Engineer: The target is the phage XkdN-like tail assembly chaperone protein (TAC) from Paenibacillus aquistagni.

Target sequence: MNRDPRLTLADLVAKKLQKQEKKRKTKDYFVPSLEGNVLIEQPEEAIVLKSMDMMGDGNLTSIVAAYDYLIYNSIAVFRDPELHKEYEIIDPIDIVSALLELNERFQIGEAITKMSGIEDLGNDVKN

Starting nanobody: DVQLVESGGGLVQPGGSLRLSCAASESDLSIYPIAWYRQGPGEQRELVAVIATDSGTLYADSVKGRFTISRDNAKNMVYLLMSNLRPEDTAVYYCNRLLKGPWGQGTQVTVSS

Folding the sequences together gives this model.
């Protein structure tokens, strides 16, 4: 008999409902240039992985683009079409640079990656 | 994995300056964005400055205007020049590839009169 029983198909199917009910983490984040809070919602894993791929060449433009992508997909009010209309945004991602200072974009992007557990990944992988 | 070693910390008076160094033993730093982080007593590690592969830089608001990150690709070094130091800058400073590990031992900076 195994010490740790192997998961069955039925066990994994049962987990589907549990995962569908799992709530995303959220965090209020004060943005000085906007003089108010935005609600950050933990992004899907695919969004985080895409952002890491975007920054892969390591130049500043790519890093900032990756953080803008994370921010856009983590702050629901930034995705509101009426906001884009008022700011005359053509490419939706440009709402991020229209609303936030460069330092804020980087700091918020870092906060989002921390919520997603990316910052700790390097230390754990070493072991 | 890139292994980075921090040096240059020490005890300094408020208003003083230090230059921290970040060296790699086995990797060319010029192909990675490099960041300095710091961690004060009982605090979470926070980002201080980034230098990208194209030498673009970004700073945390708390250090902007006082700290300068730079890269010397010929020496395979990244530096953090810290000026006008304040007691709240007291921390262990780490360099690393942006959002990557492993973390080194760090270098202690203590700002005290």
């Amino acid at each position: 008999m195994n010490r740790d029983p192997r998961l069955t198909l039925a066990d994994l199917v049962a987990k589907k409902l549990q995962k569908q009910e799992k709530k995303r983490k959220t965090k209020d984040y004060f943005v000085p240039s906007l003089e108010g809070n935005v609600l950050i919602e933990q992004p899907e894993e695919a969004i985080v992985l895409k952002s890491m791929d975007m920054m892969g060449d390591g130049n500043l433009t790519s890093i900032v683009a990756a953080y803008d992508y994370l921010i856009y997909n983590s702050i629901a009010v930034f995705r509101d079409p009426e906001l884009h209309k008022e700011y005359e945004i053509i490419d939706p991602i440009d709402i991020v640079s229209a609303l936030l200072e460069l330092n804020e974009r980087f700091q918020i992007g870092e906060a989002i990656t921390k919520m997603s557990g990316i910052e700790d990944l390097g230390n754990d992988v070493k072991n | 994995d890139v292994q980075l070693v921090e040096s240059g910390g020490g005890l300094v008076q408020p208003g003083g300056s230090l230059r921290l160094s970040c060296a790699a033993s086995e990797s060319d730093l010029s192909i990675y964005p490099i960041a300095w982080y710091r961690q004060g007593p009982g605090e979470q590690r926070e980002l201080v400055a980034v230098i990208a592969t194209d030498s673009g830089t970004l700073y945390a608001d708390s250090v902007k205007g006082r700290f300068t990150i730079s890269r010397d690709n010929a020496k395979n070094m990244v530096y953090l020049l810290m000026s006008n130091l304040r007691p709240e800058d007291t921390a262990v400073y780490y360099c690393n590839r942006l959002l990557k590990g492993p973390w080194g031992q760090g270098t202690q900076v203590t700002v005290s009169s």

Analyst: Every structure and binding outcome here is a computed prediction, not a measurement.

Engineer: Is changing the binder's glycine 56 to isoleucine an upgrade?

Analyst: No, it is predicted to be more of a sidegrade. In CDR2, glycine only grazes the target's Leu60, while isoleucine rests against it. The added hydrophobic contact brings no clear benefit, so glycine stays.

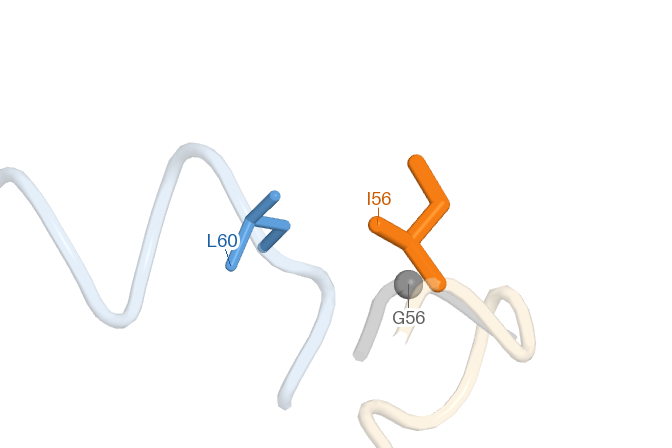
Glycine 56 to isoleucine beside target Leu60, with the old residue gray, the new one orange and the target blue. The close-ups each come from a single predicted structure, whose polar contacts are dashed; a bond that most other predictions lack is treated as absent in the text.

Engineer: How would tyrosine 59 to phenylalanine change the binder's engagement with the target?

Analyst: Predicted engagement is about the same. This CDR2 tyrosine only brushes the target's Asn103, and phenylalanine makes no lasting contact, so the hydroxyl seems to matter little. The edit is dropped.

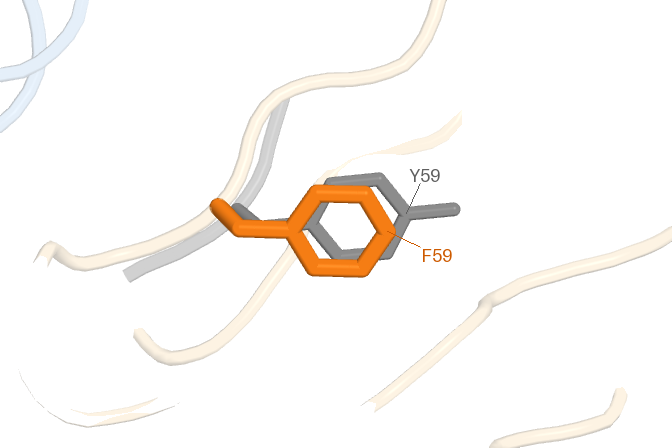
Tyrosine 59 to phenylalanine, with no target residue near enough to draw.

Engineer: Is the interaction likely to be reinforced by alanine 52 to arginine together with tyrosine 59 to phenylalanine?

Analyst: No, it is predicted to be severely undermined. Ala52 in CDR2 sits against the target's Asn59 and Leu60, and the variant cannot be reliably placed. Since the phenylalanine alone is neutral, the bulky arginine is the likelier cause. Neither is kept.

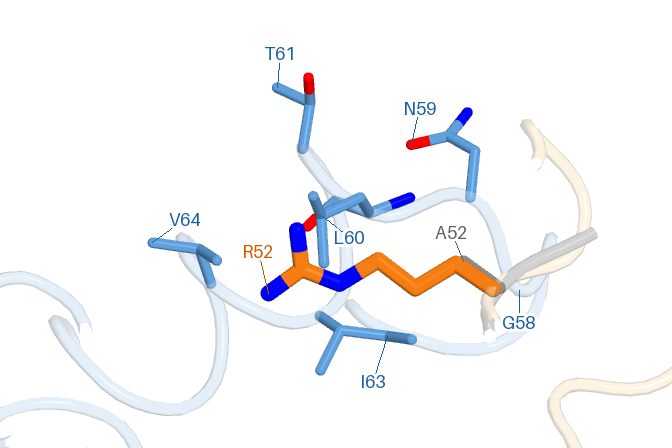
Alanine 52 to arginine, overlaid on the earlier pose near target Asn59, Leu60 and Ile63.

Engineer: Is alanine 52 to lysine an upgrade?

Analyst: No, a large predicted downgrade, with no dependable binding position. Like arginine, lysine is long and charged, and probably cannot fit where alanine meets the target's Asn59 and Leu60.

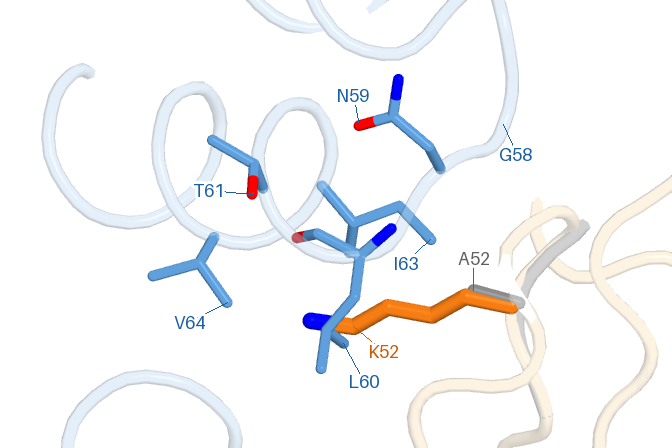
Alanine 52 to lysine, overlaid on the earlier pose near target Asn59, Leu60 and Ile63.

Engineer: How would threonine 53 to aspartate change engagement?

Analyst: It greatly weakens predicted engagement. Thr53 in CDR2 hydrogen-bonds to the backbone of the target's Asp57 and Gly58, whereas the variant has no clear placement. A negative charge may be unwelcome beside backbone carbonyls and another aspartate. Threonine stays.

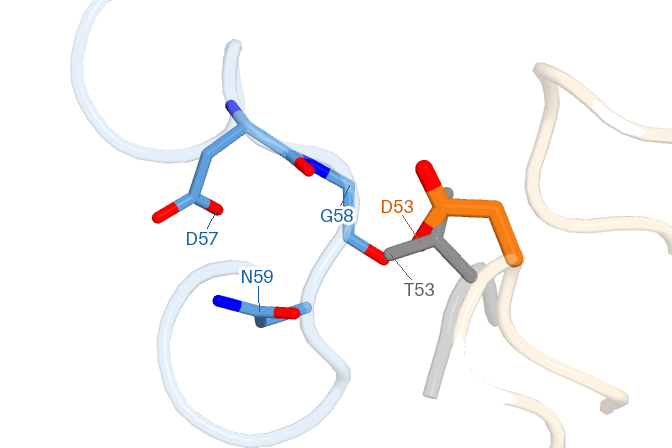
Threonine 53 to aspartate beside target Asp57, Gly58 and Asn59.

Engineer: Is the interaction likely to be reinforced by aspartate 54 to glutamate?

Analyst: No, it is expected to stay much as it is. Asp54 in CDR2 touches the target's Asn59 and hydrogen-bonds to the backbone of its Leu60. With glutamate the binder shifts, bonding backbone to backbone with target Gly58. New framework hydrogen bonds appear, but binder Thr53 loses its bond to target Asp57. The changes seem to cancel, and aspartate stays.

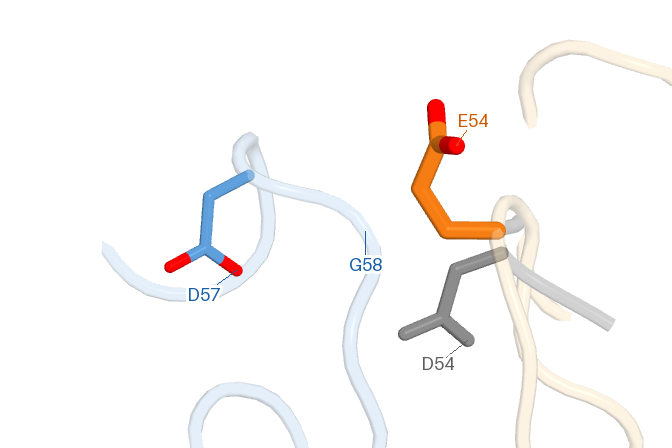
Aspartate 54 to glutamate near target Asp57 and Gly58, with the old binder overlaid on the new pose.

Engineer: Is alanine 52 to methionine an upgrade?

Analyst: No, a steep predicted downgrade. Alanine's fit against the target's Asn59 and Leu60 gives way to an uncertain placement. Methionine is uncharged, which suggests that size is the problem it shares with lysine and arginine.

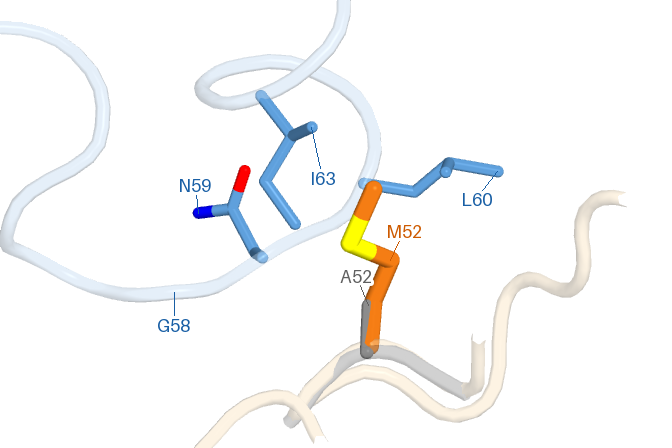
Alanine 52 to methionine, overlaid on the earlier pose near target Asn59, Leu60 and Ile63.

Engineer: How would alanine 52 to serine change engagement?

Analyst: It leaves modelled engagement essentially unchanged. The binder shifts, but serine still lies against the target's Asn59 and Leu60, consistent with a site that accepts small side chains. With no clear gain, alanine stays.

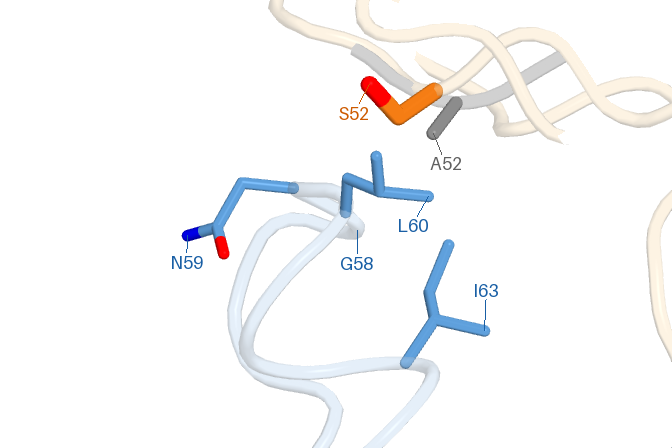
Alanine 52 to serine beside target Gly58, Asn59, Leu60 and Ile63.

Engineer: Is the interaction likely to be reinforced by aspartate 54 to glutamine?

Analyst: No, the prediction leaves it about level. Like glutamate, glutamine trades the target's Asn59 and Leu60 for its Gly58 as the binder shifts. A negative charge appears unnecessary here. The starting sequence remains the best design so far.

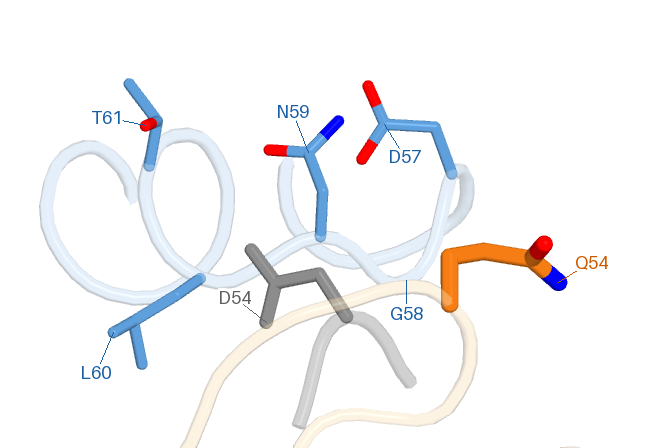
Aspartate 54 to glutamine beside target residues Asp57 through Thr61.

Engineer: Is threonine 53 to proline, with aspartate 54 to serine, an upgrade?

Analyst: No, a predicted downgrade, and both are dropped. The original residues hydrogen-bond to the target's backbone at Asp57, Gly58 and Leu60, while the variant finds no convincing position. Proline lacks both threonine's hydroxyl and its backbone NH, which could matter, but this step does not separate the edits.

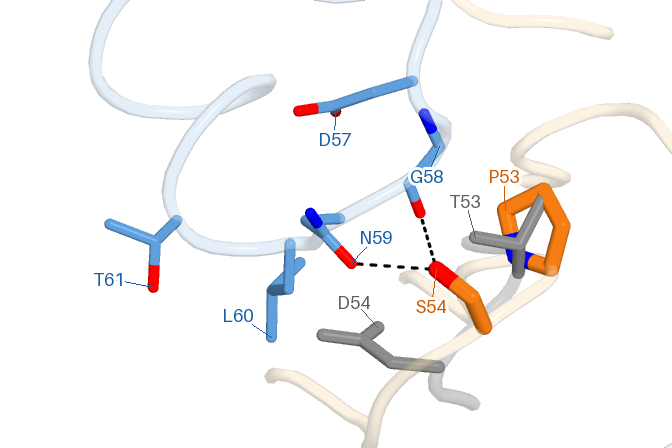
Threonine 53 to proline and aspartate 54 to serine beside target residues Asp57 through Thr61.

Engineer: How would leucine 98 to asparagine change engagement?

Analyst: It sharply weakens predicted engagement. Leu98 in CDR3 nestles against the target's Ile63 and Phe106, and the variant cannot be placed with confidence. A polar amide probably suits that oily patch poorly, so leucine stays.

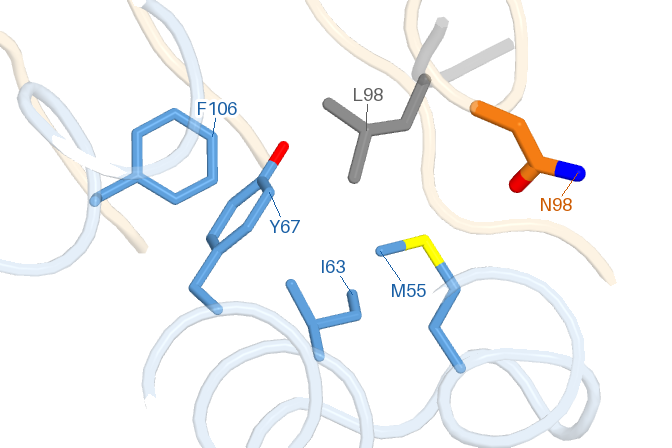
Leucine 98 to asparagine, overlaid on the earlier pose near target Ile63, Tyr67 and Phe106.

Engineer: Is the interaction likely to be reinforced by proline 33 to aspartate plus proline 102 to tyrosine?

Analyst: No, it is predicted to be badly undermined, with no reliable arrangement. Pro33 in CDR1 touches the target's Gly58 and Ile63, and Pro102 in CDR3 touches its Lys126. Burying a charge near that isoleucine could be costly, though either edit may be responsible. Neither is kept.

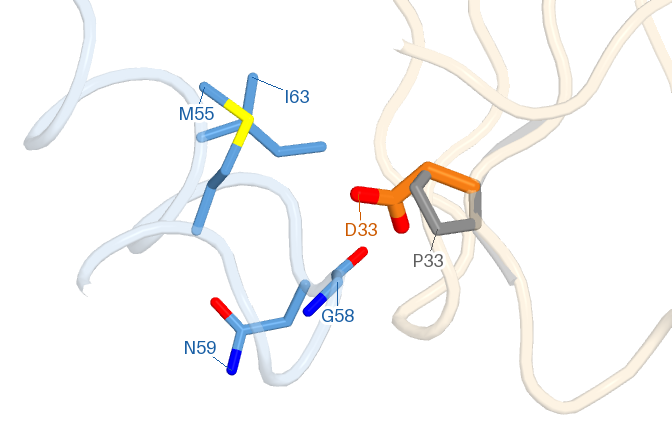
Proline 33 to aspartate, overlaid on the earlier pose near target Met55, Gly58 and Ile63.

Engineer: Is leucine 99 to methionine an upgrade?

Analyst: Yes, a predicted upgrade. This CDR3 position keeps its contacts with the target's Tyr67 and Thr113 and now reaches its Met55. The longer, flexible side chain plausibly follows this largely hydrophobic helical surface more closely. This becomes the best design so far.

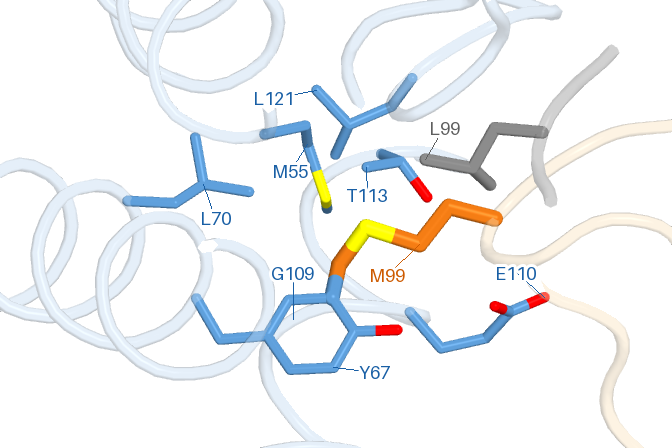
Leucine 99 to methionine among target residues including Met55, Tyr67 and Thr113.

Engineer: How would leucine 98 to tryptophan and lysine 100 to threonine change that design's engagement?

Analyst: Together they greatly weaken predicted engagement, leaving the placement uncertain. In the best design so far, CDR3's Leu98 lies against the target's Ile63 and Tyr67, while binder Lys100 skims target Glu119. Tryptophan may be too bulky, but its effect is not isolated. Both edits are dropped.

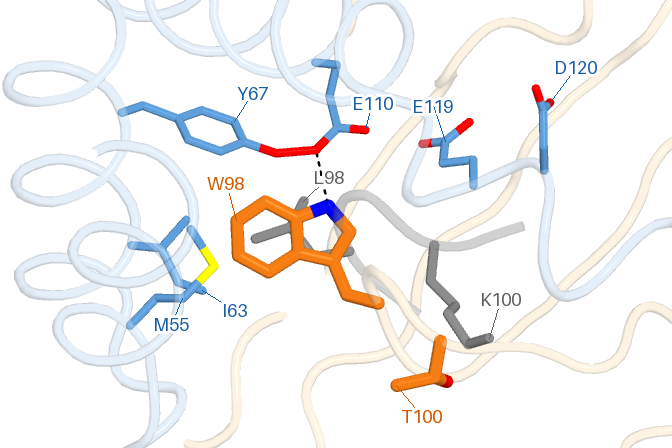
Leucine 98 to tryptophan and lysine 100 to threonine near target Ile63, Tyr67 and Glu119.

Engineer: Is the interaction likely to be reinforced by glycine 56 to serine with leucine 98 to proline?

Analyst: Yes, it is predicted to be reinforced. Serine, like glycine, only grazes the target's Leu60, and proline keeps leucine's contacts with target Ile63 and Tyr67. Elsewhere, binder Gln44 gains a hydrogen bond to target Tyr29, and binder Val50 and Met99 reach target Leu60 and Ser51 respectively, while CDR2 loses some loop contacts. Proline may stiffen CDR3 while staying nonpolar, but neither edit can take sole credit. Both are carried forward with Met99.

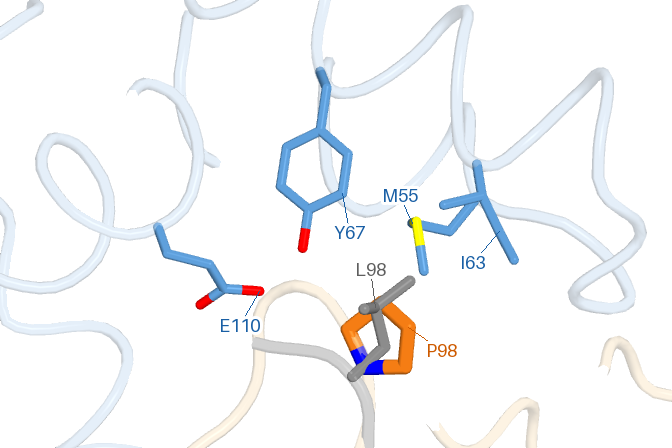
Leucine 98 to proline beside target Met55, Ile63, Tyr67 and Glu110.

Engineer: Is glutamate 26 to asparagine an upgrade?

Analyst: Yes, a large predicted upgrade, and it is kept. Neither residue at this CDR1 position stays in touch with the target, so direct contacts do not explain it. Elsewhere, binder Tyr37 and Leu47 gain contacts with target Gln107, and binder Gln44 moves its hydrogen bond from target Tyr29 to the backbone of target Phe30. Binder Tyr37 loses its bond to target Glu110, and binder Pro98 leaves target Ile63.

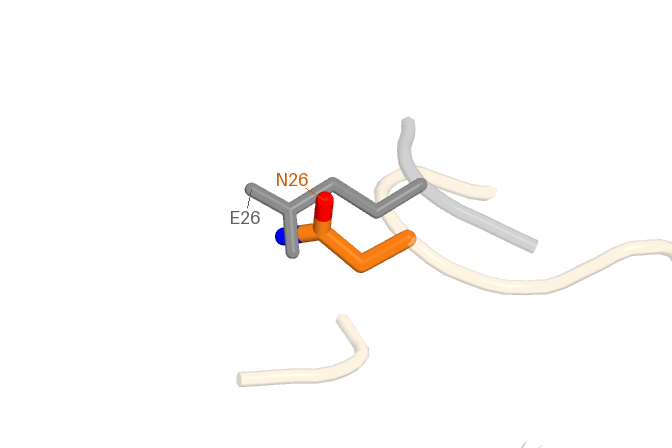
Glutamate 26 to asparagine, with the old binder overlaid on the new pose and no target residue near enough to draw.

Engineer: Which design is best overall?

Analyst: The one carrying Asn26, Ser56, Pro98 and Met99. It is predicted to be far better than the start, with a confidently modelled interface.

Final sequence: DVQLVESGGGLVQPGGSLRLSCAASNSDLSIYPIAWYRQGPGEQRELVAVIATDSSTLYADSVKGRFTISRDNAKNMVYLLMSNLRPEDTAVYYCNRPMKGPWGQGTQVTVSS

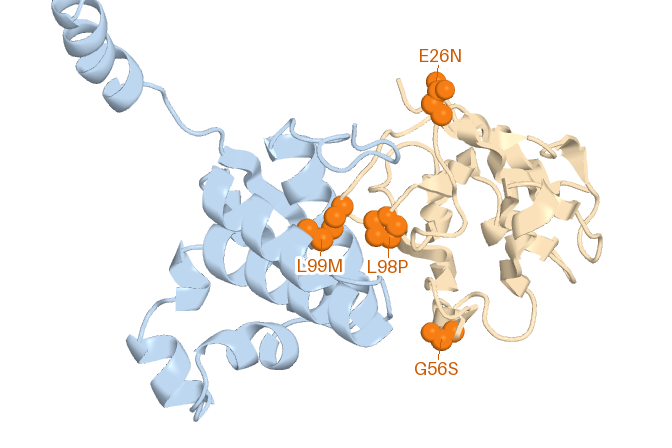
The final complex, with the target pale blue, the binder pale orange and the side chains that differ from the start as orange spheres.

Engineer: What does this target want from a binder?

Analyst: The predictions favor nonpolar side chains against its helices. Binder Leu47, Val50 and Leu58 gather around target Phe106, and a flexible methionine at binder position 99 covers target Ser51, Met52, Met55 and Tyr67. Binder position 98 accepts leucine or proline. Polar groups add hydrogen bonds, from binder Tyr37 and Gln44 to the target's backbone and from binder Asn96 to target Glu110.

At the target's loop from Asp57 to Asn59, they favor a close fit from binder Pro33, a small residue at 52 and a hydrogen-bonding threonine at 53. Binder positions 54, 56 and 59 look more tolerant, and asparagine is favored over glutamate at 26 without touching the target.

They disfavor long side chains at binder position 52, aspartate at 53 and asparagine at 98. Aspartate at 33, proline at 53 and tryptophan at 98 are also suspect, though each appears only alongside another edit.